# Substitutions in a nanobody against ThiS

The target is ThiS from Xanthomonadaceae, a small sulfur carrier protein of thiamine biosynthesis. The site spans its N-terminal segment, a strand with the loop and helix that follow it, and a short stretch later in the chain.

Target sequence: MKLMSHFLPMNIQLNGQCRRIPETSSIAGLLAEEGFSERRVAVEVNGEIVPRTLHLNYVLREGDRVEIVHALGGG

Starting nanobody (VHH): QVQLVETGGGLVQPGGSLRLSCTASGFTLIVYPMNWVRQAPGKGLEWLSSIFWVRGRTLYADSVKGRFTISRDNAKNTLYLQMNSLQPDDTAVYFCAKIAWTPSNEPRIYWGQGTQVTVSS

This is the structural model for those sequences.
């Protein structure tokens, strides 16, 4: 069986650590997987803050450096 | 509590059509790539189609290209597979699937219970 050969991960750096996520994941998808869907967070990609209104349509790319900061100190 | 529930399967004659539905709960379907796969009797899993958030990009296996169409309704958190020109070889249990990787970077596949499609005269 080789079903997984169609589901290759994309690698990003999330808060300094390598994280595997689906290809073409958005910031919104990443936040959902990490459990932050309704939490106040700041998201920075490659040194630039990405406003919340853009999270759904912002497509992450291989090797992107993503920083997520909780508004409440990492809850 | 990721849950996926496939419905819409049934018995059809060759050349017929069916539309499968997959309702998601515990996550927002639009923010993930979503997939249809199937398993024919005595066979392994076969990937059929993917839909991606960005620009509605879709991909299809050659075996179903031109006959099957993946789509979604974001308001209903539901994924669809329109299947036309069905043939006996399309007989299978059909699953929708979400793929994720854990914080330790191990893959996880989430499926529903599947819906049986039988194509027979």
């Amino acid at each position: 069986m080789k079903l997984m050969s169609h589901f290759l991960p994309m690698n990003i750096q999330l808060n300094g650590q390598c994280r595997r996520i689906p290809e073409t994941s958005s910031i919104a998808g990443l936040l959902a997987e990490e459990g932050f869907s309704e939490r106040r967070v700041a998201v920075e990609v490659n040194g630039e803050i990405v406003p919340r209104t853009l999270h759904l349509n912002y497509v992450l790319r291989e090797g992107d450096r993503v920083e997520i900061v909780h508004a409440l100190g990492g809850g | 509590q990721v849950q996926l529930v496939e419905t819409g399967g049934g018995l059809v004659q060759p050349g017929g059509s069916l539309r499968l539905s997959c309702t998601a709960s515990g996550f927002t379907l639009i923010v993930y790539p979503m997939n249809w796969v199937r398993q024919a009797p005595g066979k392994g899993l076969e990937w059929l189609s993917s839909i991606f958030w960005v620009r509605g990009r879709t991909l299809y296996a050659d075996s179903v290209k031109g006959r099957f169409t993946i789509s979604r309704d974001n308001a209903k958190n539901t994924l669809y597979l329109q299947m036309n020109s069905l043939q006996p070889d399309d007989t299978a249990v059909y699953f929708c699937a979400k793929i994720a990787w854990t914080p330790s970077n191990e893959p996880r596949i989430y499926w529903g219970q599947g819906t049986q499609v039988t194509v027979s005269s």

Both chains are numbered sequentially, without an antibody numbering scheme. All structures and effects on binding are computed, so they are plausible estimates rather than measurements. Each step makes substitutions in the working design, the best binder so far, and is compared with it.

## Step 1: W101->P and N105->D

For W101->P with N105->D, the predicted outcome is a large loss of affinity. In CDR3, W101 lies against target F7, L8, P9, R20, I21 and P22 and makes a backbone hydrogen bond to target R19. Binder N105 hydrogen-bonds to the backbone of target C18 and R20. Proline lacks the indole ring and backbone NH, and aspartate lacks the amide donor, so either could be responsible. The variant cannot be placed reliably and is dropped.

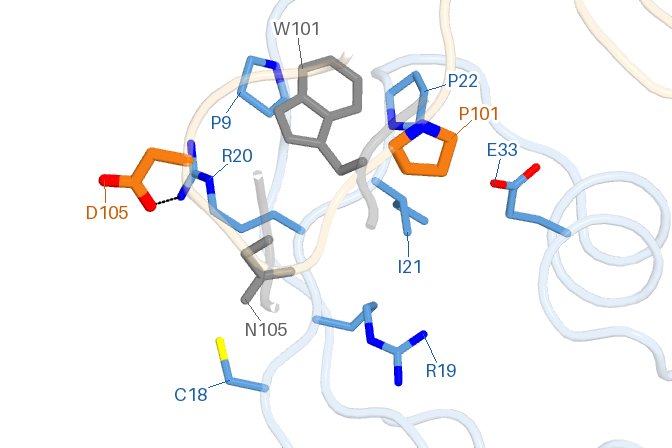
W101->P and N105->D, with old side chains in gray, new ones in orange and target residues, including P9 and C18 to P22, in blue. Only one of the repeated predictions is pictured each time, with dashes for its possible hydrogen bonds; only those that persist from model to model count as bonds in the text.

## Step 2: W53->Q and W101->E

Here is what W53->Q and W101->E do to this binder: they sharply lower its predicted affinity. In CDR2, W53 rests on target L56 and N57 and hydrogen-bonds to the latter. Replacing both tryptophans with polar residues probably sacrifices nonpolar burial, though no dependable complex emerges to show it. Neither is kept.

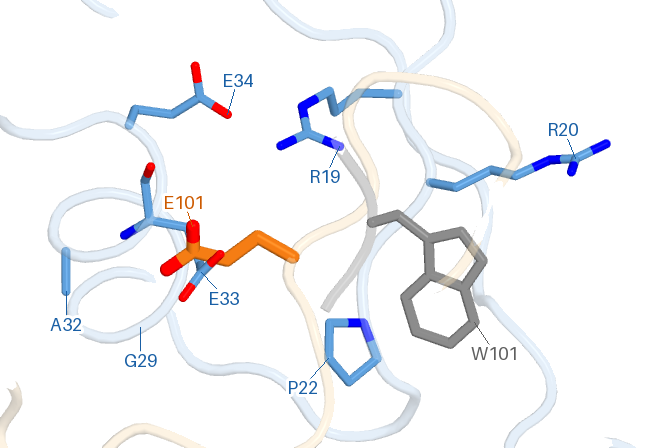
W101->E, with the variant laid onto the working design's pose, near target R19, R20, P22 and E33.

## Step 3: V31->I and N35->S

V31->I with N35->S likely leaves complex formation about unchanged. In CDR1, V31 touches target A28 and G29, while isoleucine touches only G29. Serine keeps position 35 against target F7, which gains binder I109 as a partner and loses binder W47. These exchanges may balance out, and the working design stands.

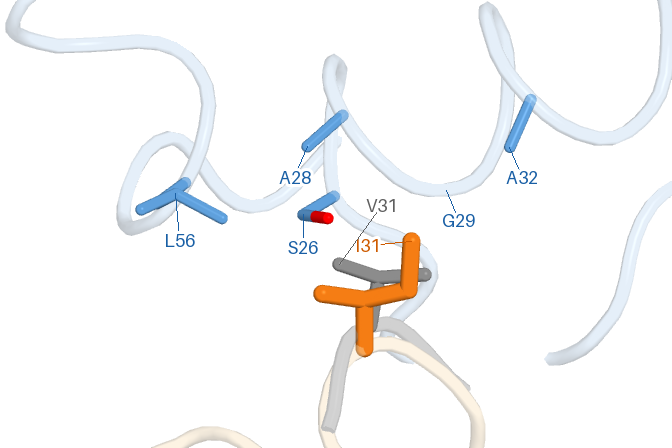
V31->I beside target A28, G29 and A32.

## Step 4: I99->V and P107->L

Per the model, I99->V with P107->L probably enhances recognition of the target. Both CDR3 positions keep their partners, 99 on target F7 and 107 on target M4, so the contacts alone do not explain the gain. Leucine may fit the flexible methionine better than proline does, but neither substitution is isolated. Both carry forward.

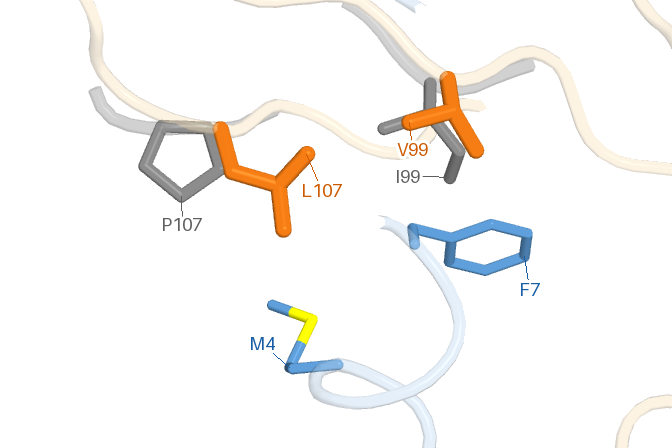
I99->V and P107->L with target M4 and F7.

## Step 5: W53->P and W101->P

Carrying W53->P and W101->P, the binder is expected to interact far more weakly than the working design. The pair removes one ring from target L56 and N57 and another from the patch around target F7 and I21. Without a credible pose, the loss cannot be divided between them. Both are discarded.

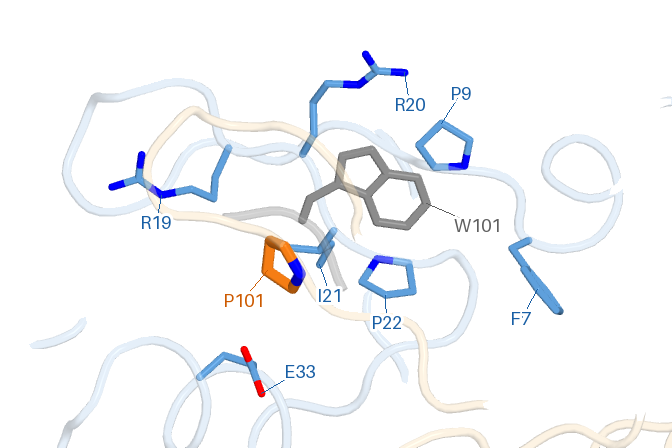
W101->P among target F7, P9 and R19 to P22.

## Step 6: W53->P and P103->S

W53->P with P103->S, compared with the working design, is predicted to enhance affinity. Binder position 53 gives up target L56 and N57 and only grazes target T24 and S26. Position 103 brushes target R19 and E34 both before and after. These contacts offer no clear reason for the gain, but W53 appears dispensable, which points to W101->P in step 5. Both substitutions join the working design.

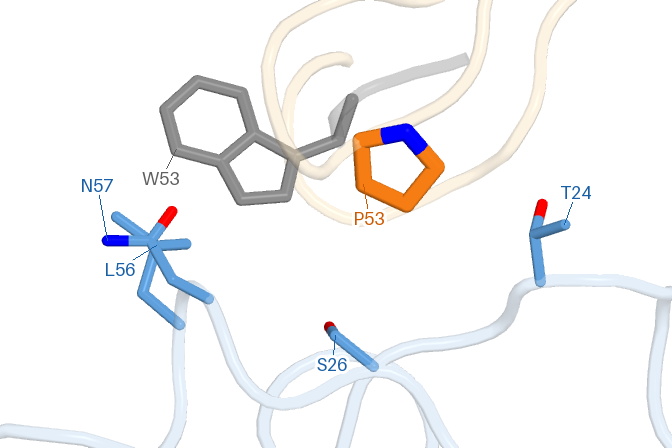
W53->P near target T24, S26, L56 and N57.

## Step 7: P33->A and W101->V

For P33->A with W101->V, the computed outcome is a large loss of affinity. Binder P33 and W101 both lean on target P22, and smaller side chains would plausibly leave it poorly covered. The new contacts cannot be established, and the pair is set aside.

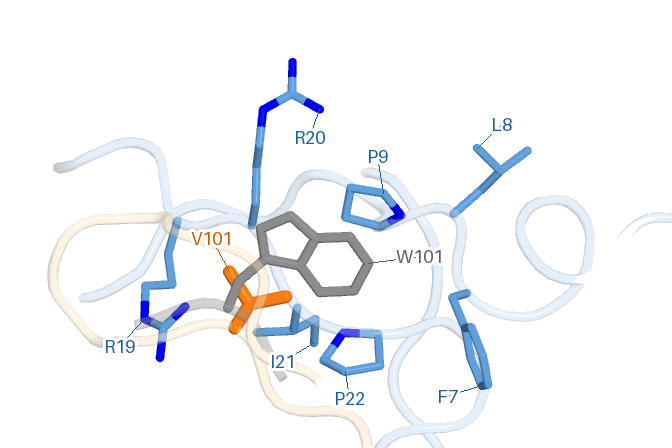
W101->V with target F7 to P9 and R19 to P22.

## Step 8: T102->D and L107->Y

Together, T102->D and L107->Y greatly lower this binder's predicted affinity. T102 bonds to target R19 through the backbone, while L107 sits against target M4. Aspartate adds a charge, and tyrosine may be too bulky for the leucine's place. No trustworthy pose separates these explanations, and the working design is unchanged.

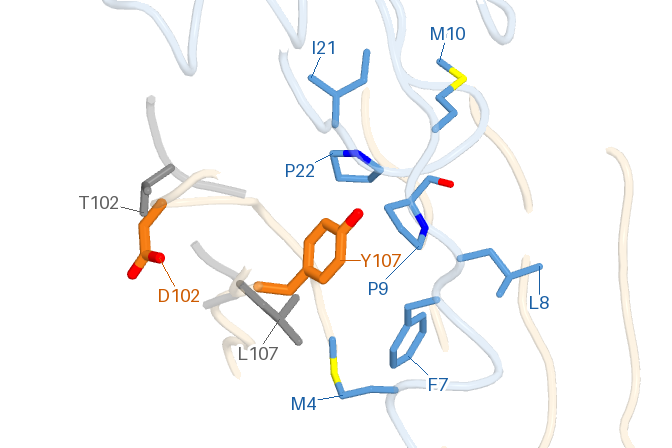
L107->Y and T102->D with target M4, F7, P9 and I21.

## Step 9: Y32->F and N35->D

Y32->F with N35->D likely has little effect on complex formation. Lacking the hydroxyl, binder F32 trades a hydrogen bond to target E33 for packing against target A32 and E33. Binder D35 stays on target F7 and adds a hydrogen bond to target S5. Nearby packing is both gained and lost, perhaps canceling out. Neither substitution is retained.

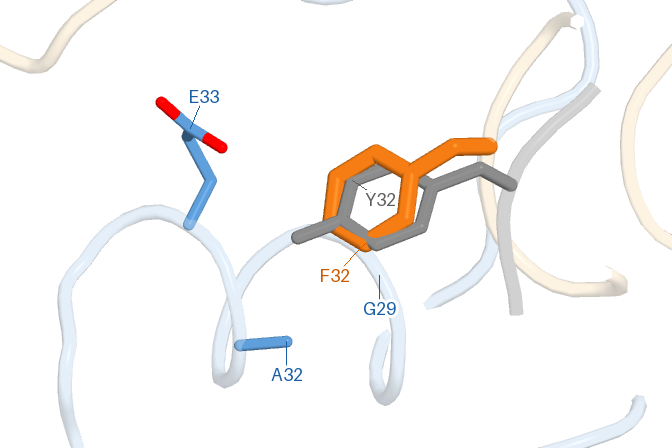
Y32->F beside target G29, A32 and E33.

## Step 10: W101->P and N105->D

Per the model, W101->P with N105->D probably impairs recognition severely. As in step 1, the residues that hold the target strand from C18 to I21 are replaced, and no convincing complex results. The intervening gains apparently cannot compensate, and the pair is dropped.

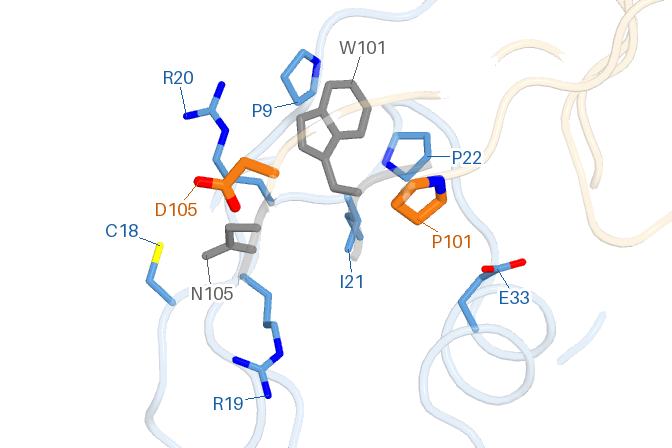
W101->P and N105->D along target C18 to P22.

## Step 11: V54->Y and K98->H

Carrying V54->Y and K98->H, the binder forms a weaker predicted interaction than the working design. Binder position 54 shifts from target N57 to L56. Binder K98 makes a salt bridge with target E33, whereas the shorter, mostly neutral histidine finds no lasting partner. The missing bridge is a plausible cause, although the tyrosine may contribute. V54 and K98 stay.

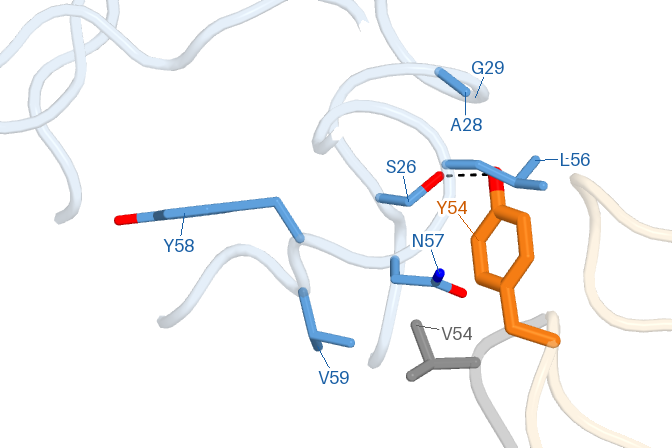
V54->Y near target L56, N57 and V59.

## Step 12: P33->A and W101->P

P33->A with W101->P is predicted to reduce affinity far below that of the working design. This again strips packing from target P22, and proline may also disturb the backbone bond to target R19. The variant's placement is uncertain, and it is not kept.

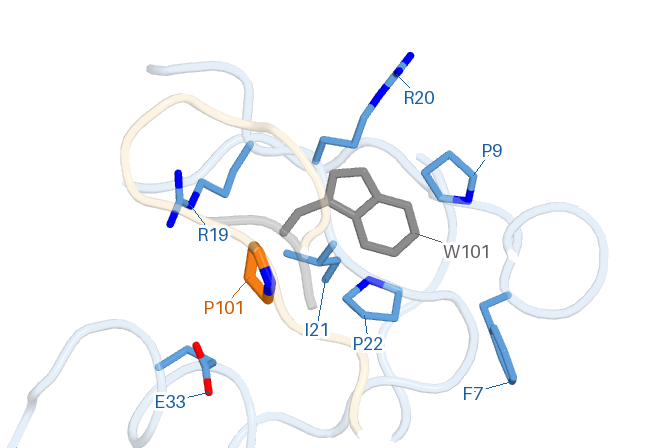
W101->P with target F7, P9, R19 and P22.

## Step 13: Y32->P and N105->D

For Y32->P with N105->D, the predicted outcome is a large loss of affinity. Proline cannot reproduce the tyrosine's hydrogen bond to target E33 and may distort CDR1. Aspartate would be a poor partner for the backbone carbonyls of target C18 and R20. Even with binder W101 intact, no reliable pose is found, and both are rejected.

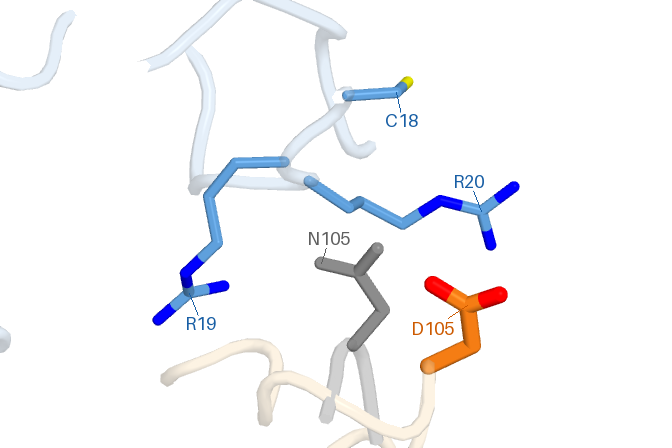
N105->D beside target C18, R19 and R20.

## Step 14: Y32->P and W101->A

Here is the effect of Y32->P and W101->A: modelled affinity falls steeply. Alanine leaves only a methyl group where the indole spans target F7 to P9 and R20 to P22, while proline removes a hydrogen-bond partner of target E33. Either loss could matter, as the new interface is unresolved. The working design stands.

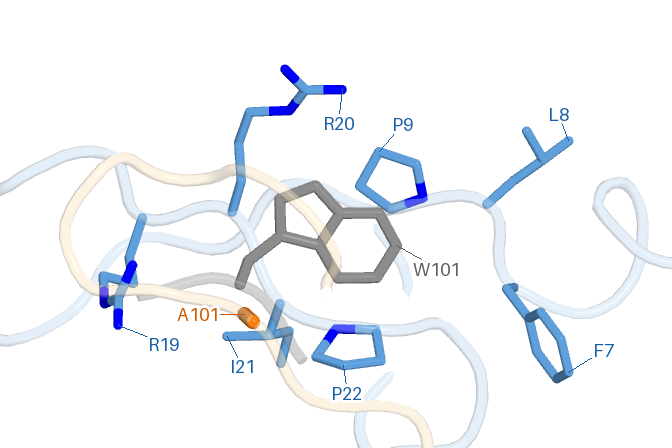
W101->A among target F7 to P9 and R19 to P22.

## Step 15: T102->D and S103->P

T102->D with S103->P likely favors complex formation. Binder D102 keeps the backbone hydrogen bond to target R19, and the restored P103 rests against target E34. In CDR2, P53 gains packing and a backbone hydrogen bond with target T24, and F52 moves from target T24 to E23. Binder V31 and V54 lose touch with target A28 and N57, respectively.

Aspartate may complement the nearby arginine, though no salt bridge appears, and proline may steady the loop. Both carry forward. L107->Y now looks the likelier cause of the loss in step 8, although position 103 also differs.

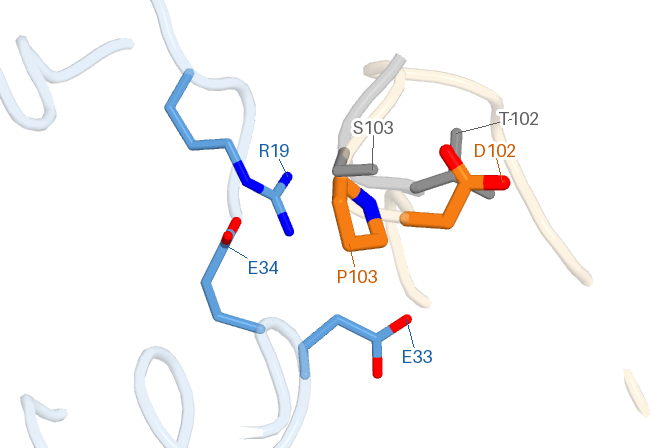
S103->P and T102->D with target R19, E33 and E34.

## Step 16: W101->P and N105->D

According to the model, W101->P with N105->D probably leaves recognition greatly impaired. Binder D102 and P103 do not appear to make up for the indole packing and the amide's bonds to target C18 and R20. The pair again yields no dependable complex and is discarded.

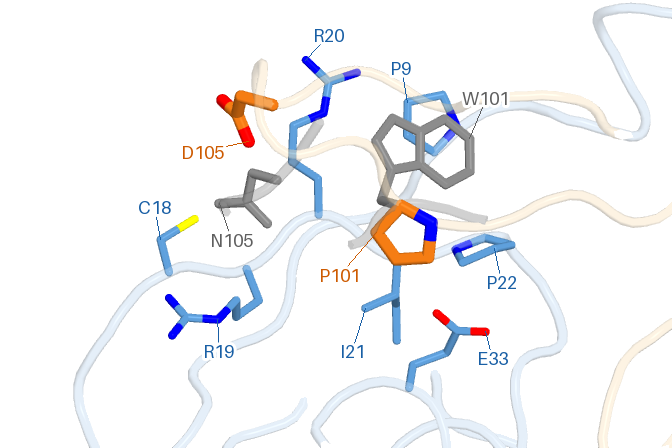
W101->P and N105->D near target P9, C18 and R20.

## Step 17: W101->Y and P103->Q

Carrying W101->Y and P103->Q, the binder is expected to hold the target far more weakly than the working design does. Tyrosine keeps target P9 and R20 to P22, plus the backbone bond to R19, but misses F7 and L8. Its smaller ring seems unable to span the patch. Binder Q103 and N105 gain hydrogen bonds to target E34 and R19, respectively, though losing proline may loosen the loop. Neither substitution is kept.

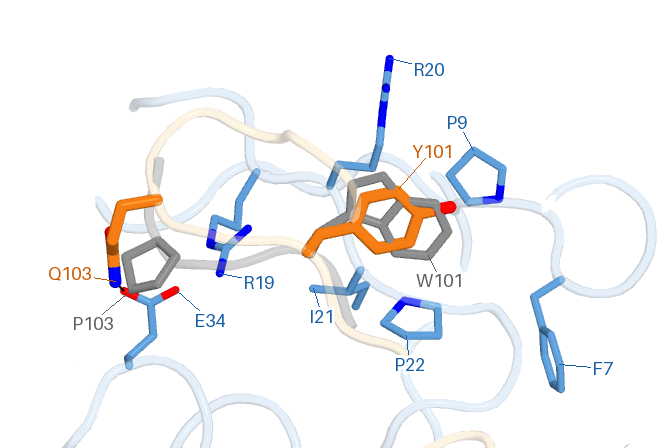
W101->Y and P103->Q with target F7, P9, R19 and E34.

## Step 18: V31->I and N35->Y

V31->I with N35->Y, compared with the working design, is predicted to reduce affinity. Binder I31 adds target A28 to its G29 contact, and Y35 stays on target F7. However, binder P53 loses its bond to target T24 and its contact with S25, and binder P103 leaves target E34. Since V31->I is tolerated alongside serine in step 3, the bulky tyrosine is the likelier cause. Both are dropped.

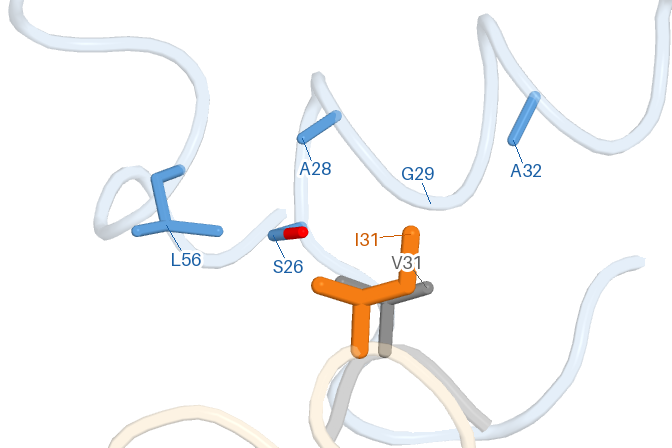
V31->I near target S26, A28 and G29.

## Step 19: W101->I and D102->H

For W101->I with D102->H, the predicted outcome is a large loss of affinity. Both positions keep their backbone bonds to target R19, but isoleucine, like tyrosine, fails to reach target F7 and L8. Binder N105 also loses its bond to target C18 and its packing against R19. Incomplete coverage is a likely cause, though removing the negative charge may add to it. The working design stays.

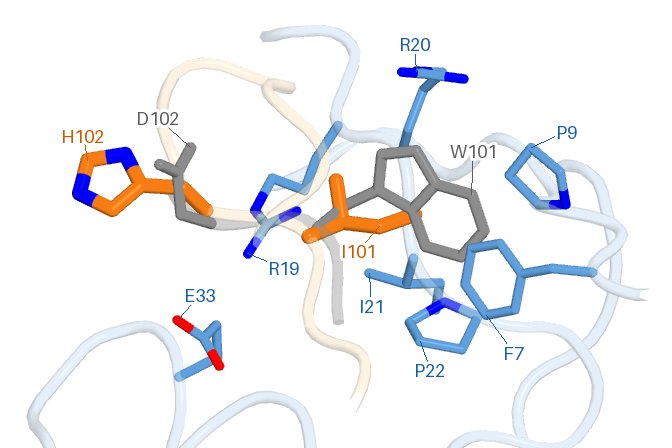
W101->I and D102->H with target F7, P9 and R19 to P22.

## The design with W53->P, I99->V, T102->D and P107->L

The best design overall comes from step 15 and is predicted to bind far better than the start, with moderate confidence in its interface. Position 103 is back to its starting proline.

Final sequence: QVQLVETGGGLVQPGGSLRLSCTASGFTLIVYPMNWVRQAPGKGLEWLSSIFPVRGRTLYADSVKGRFTISRDNAKNTLYLQMNSLQPDDTAVYFCAKVAWDPSNELRIYWGQGTQVTVSS

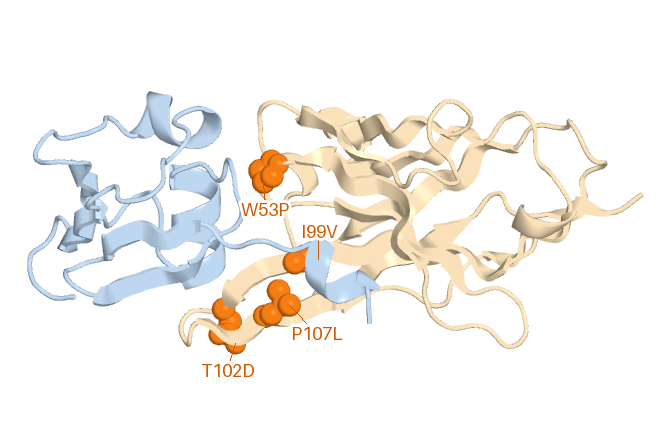
The whole final complex, with the target pale blue, the binder pale orange and side chains that differ from the start as orange spheres.

## What ThiS wants from a binder

The predictions favor an interface centered on CDR3, with tryptophan at 101 spanning target F7 to P9 and R20 to P22. Every variant lacking it fares far worse, although each carries a second substitution. Along the target strand, they favor backbone bonds from binder 101 and 102 to target R19 and an amide at 105, with aspartate and proline as the preferred pair at 102 and 103.

Aliphatic side chains at binder 99, 107 and 109 suit target M4 and F7. Acidic target residues are met by positive charge, with binder K98 paired to target E33 and binder R57 to target E23. An aromatic ring fits at binder 32, small polar residues at 35, and proline at 53.

On the evidence of paired substitutions, the predictions argue against tyrosine at binder 35 or 107, proline at 32, aspartate at 105, histidine at 98 together with tyrosine at 54, and above all any smaller side chain at 101.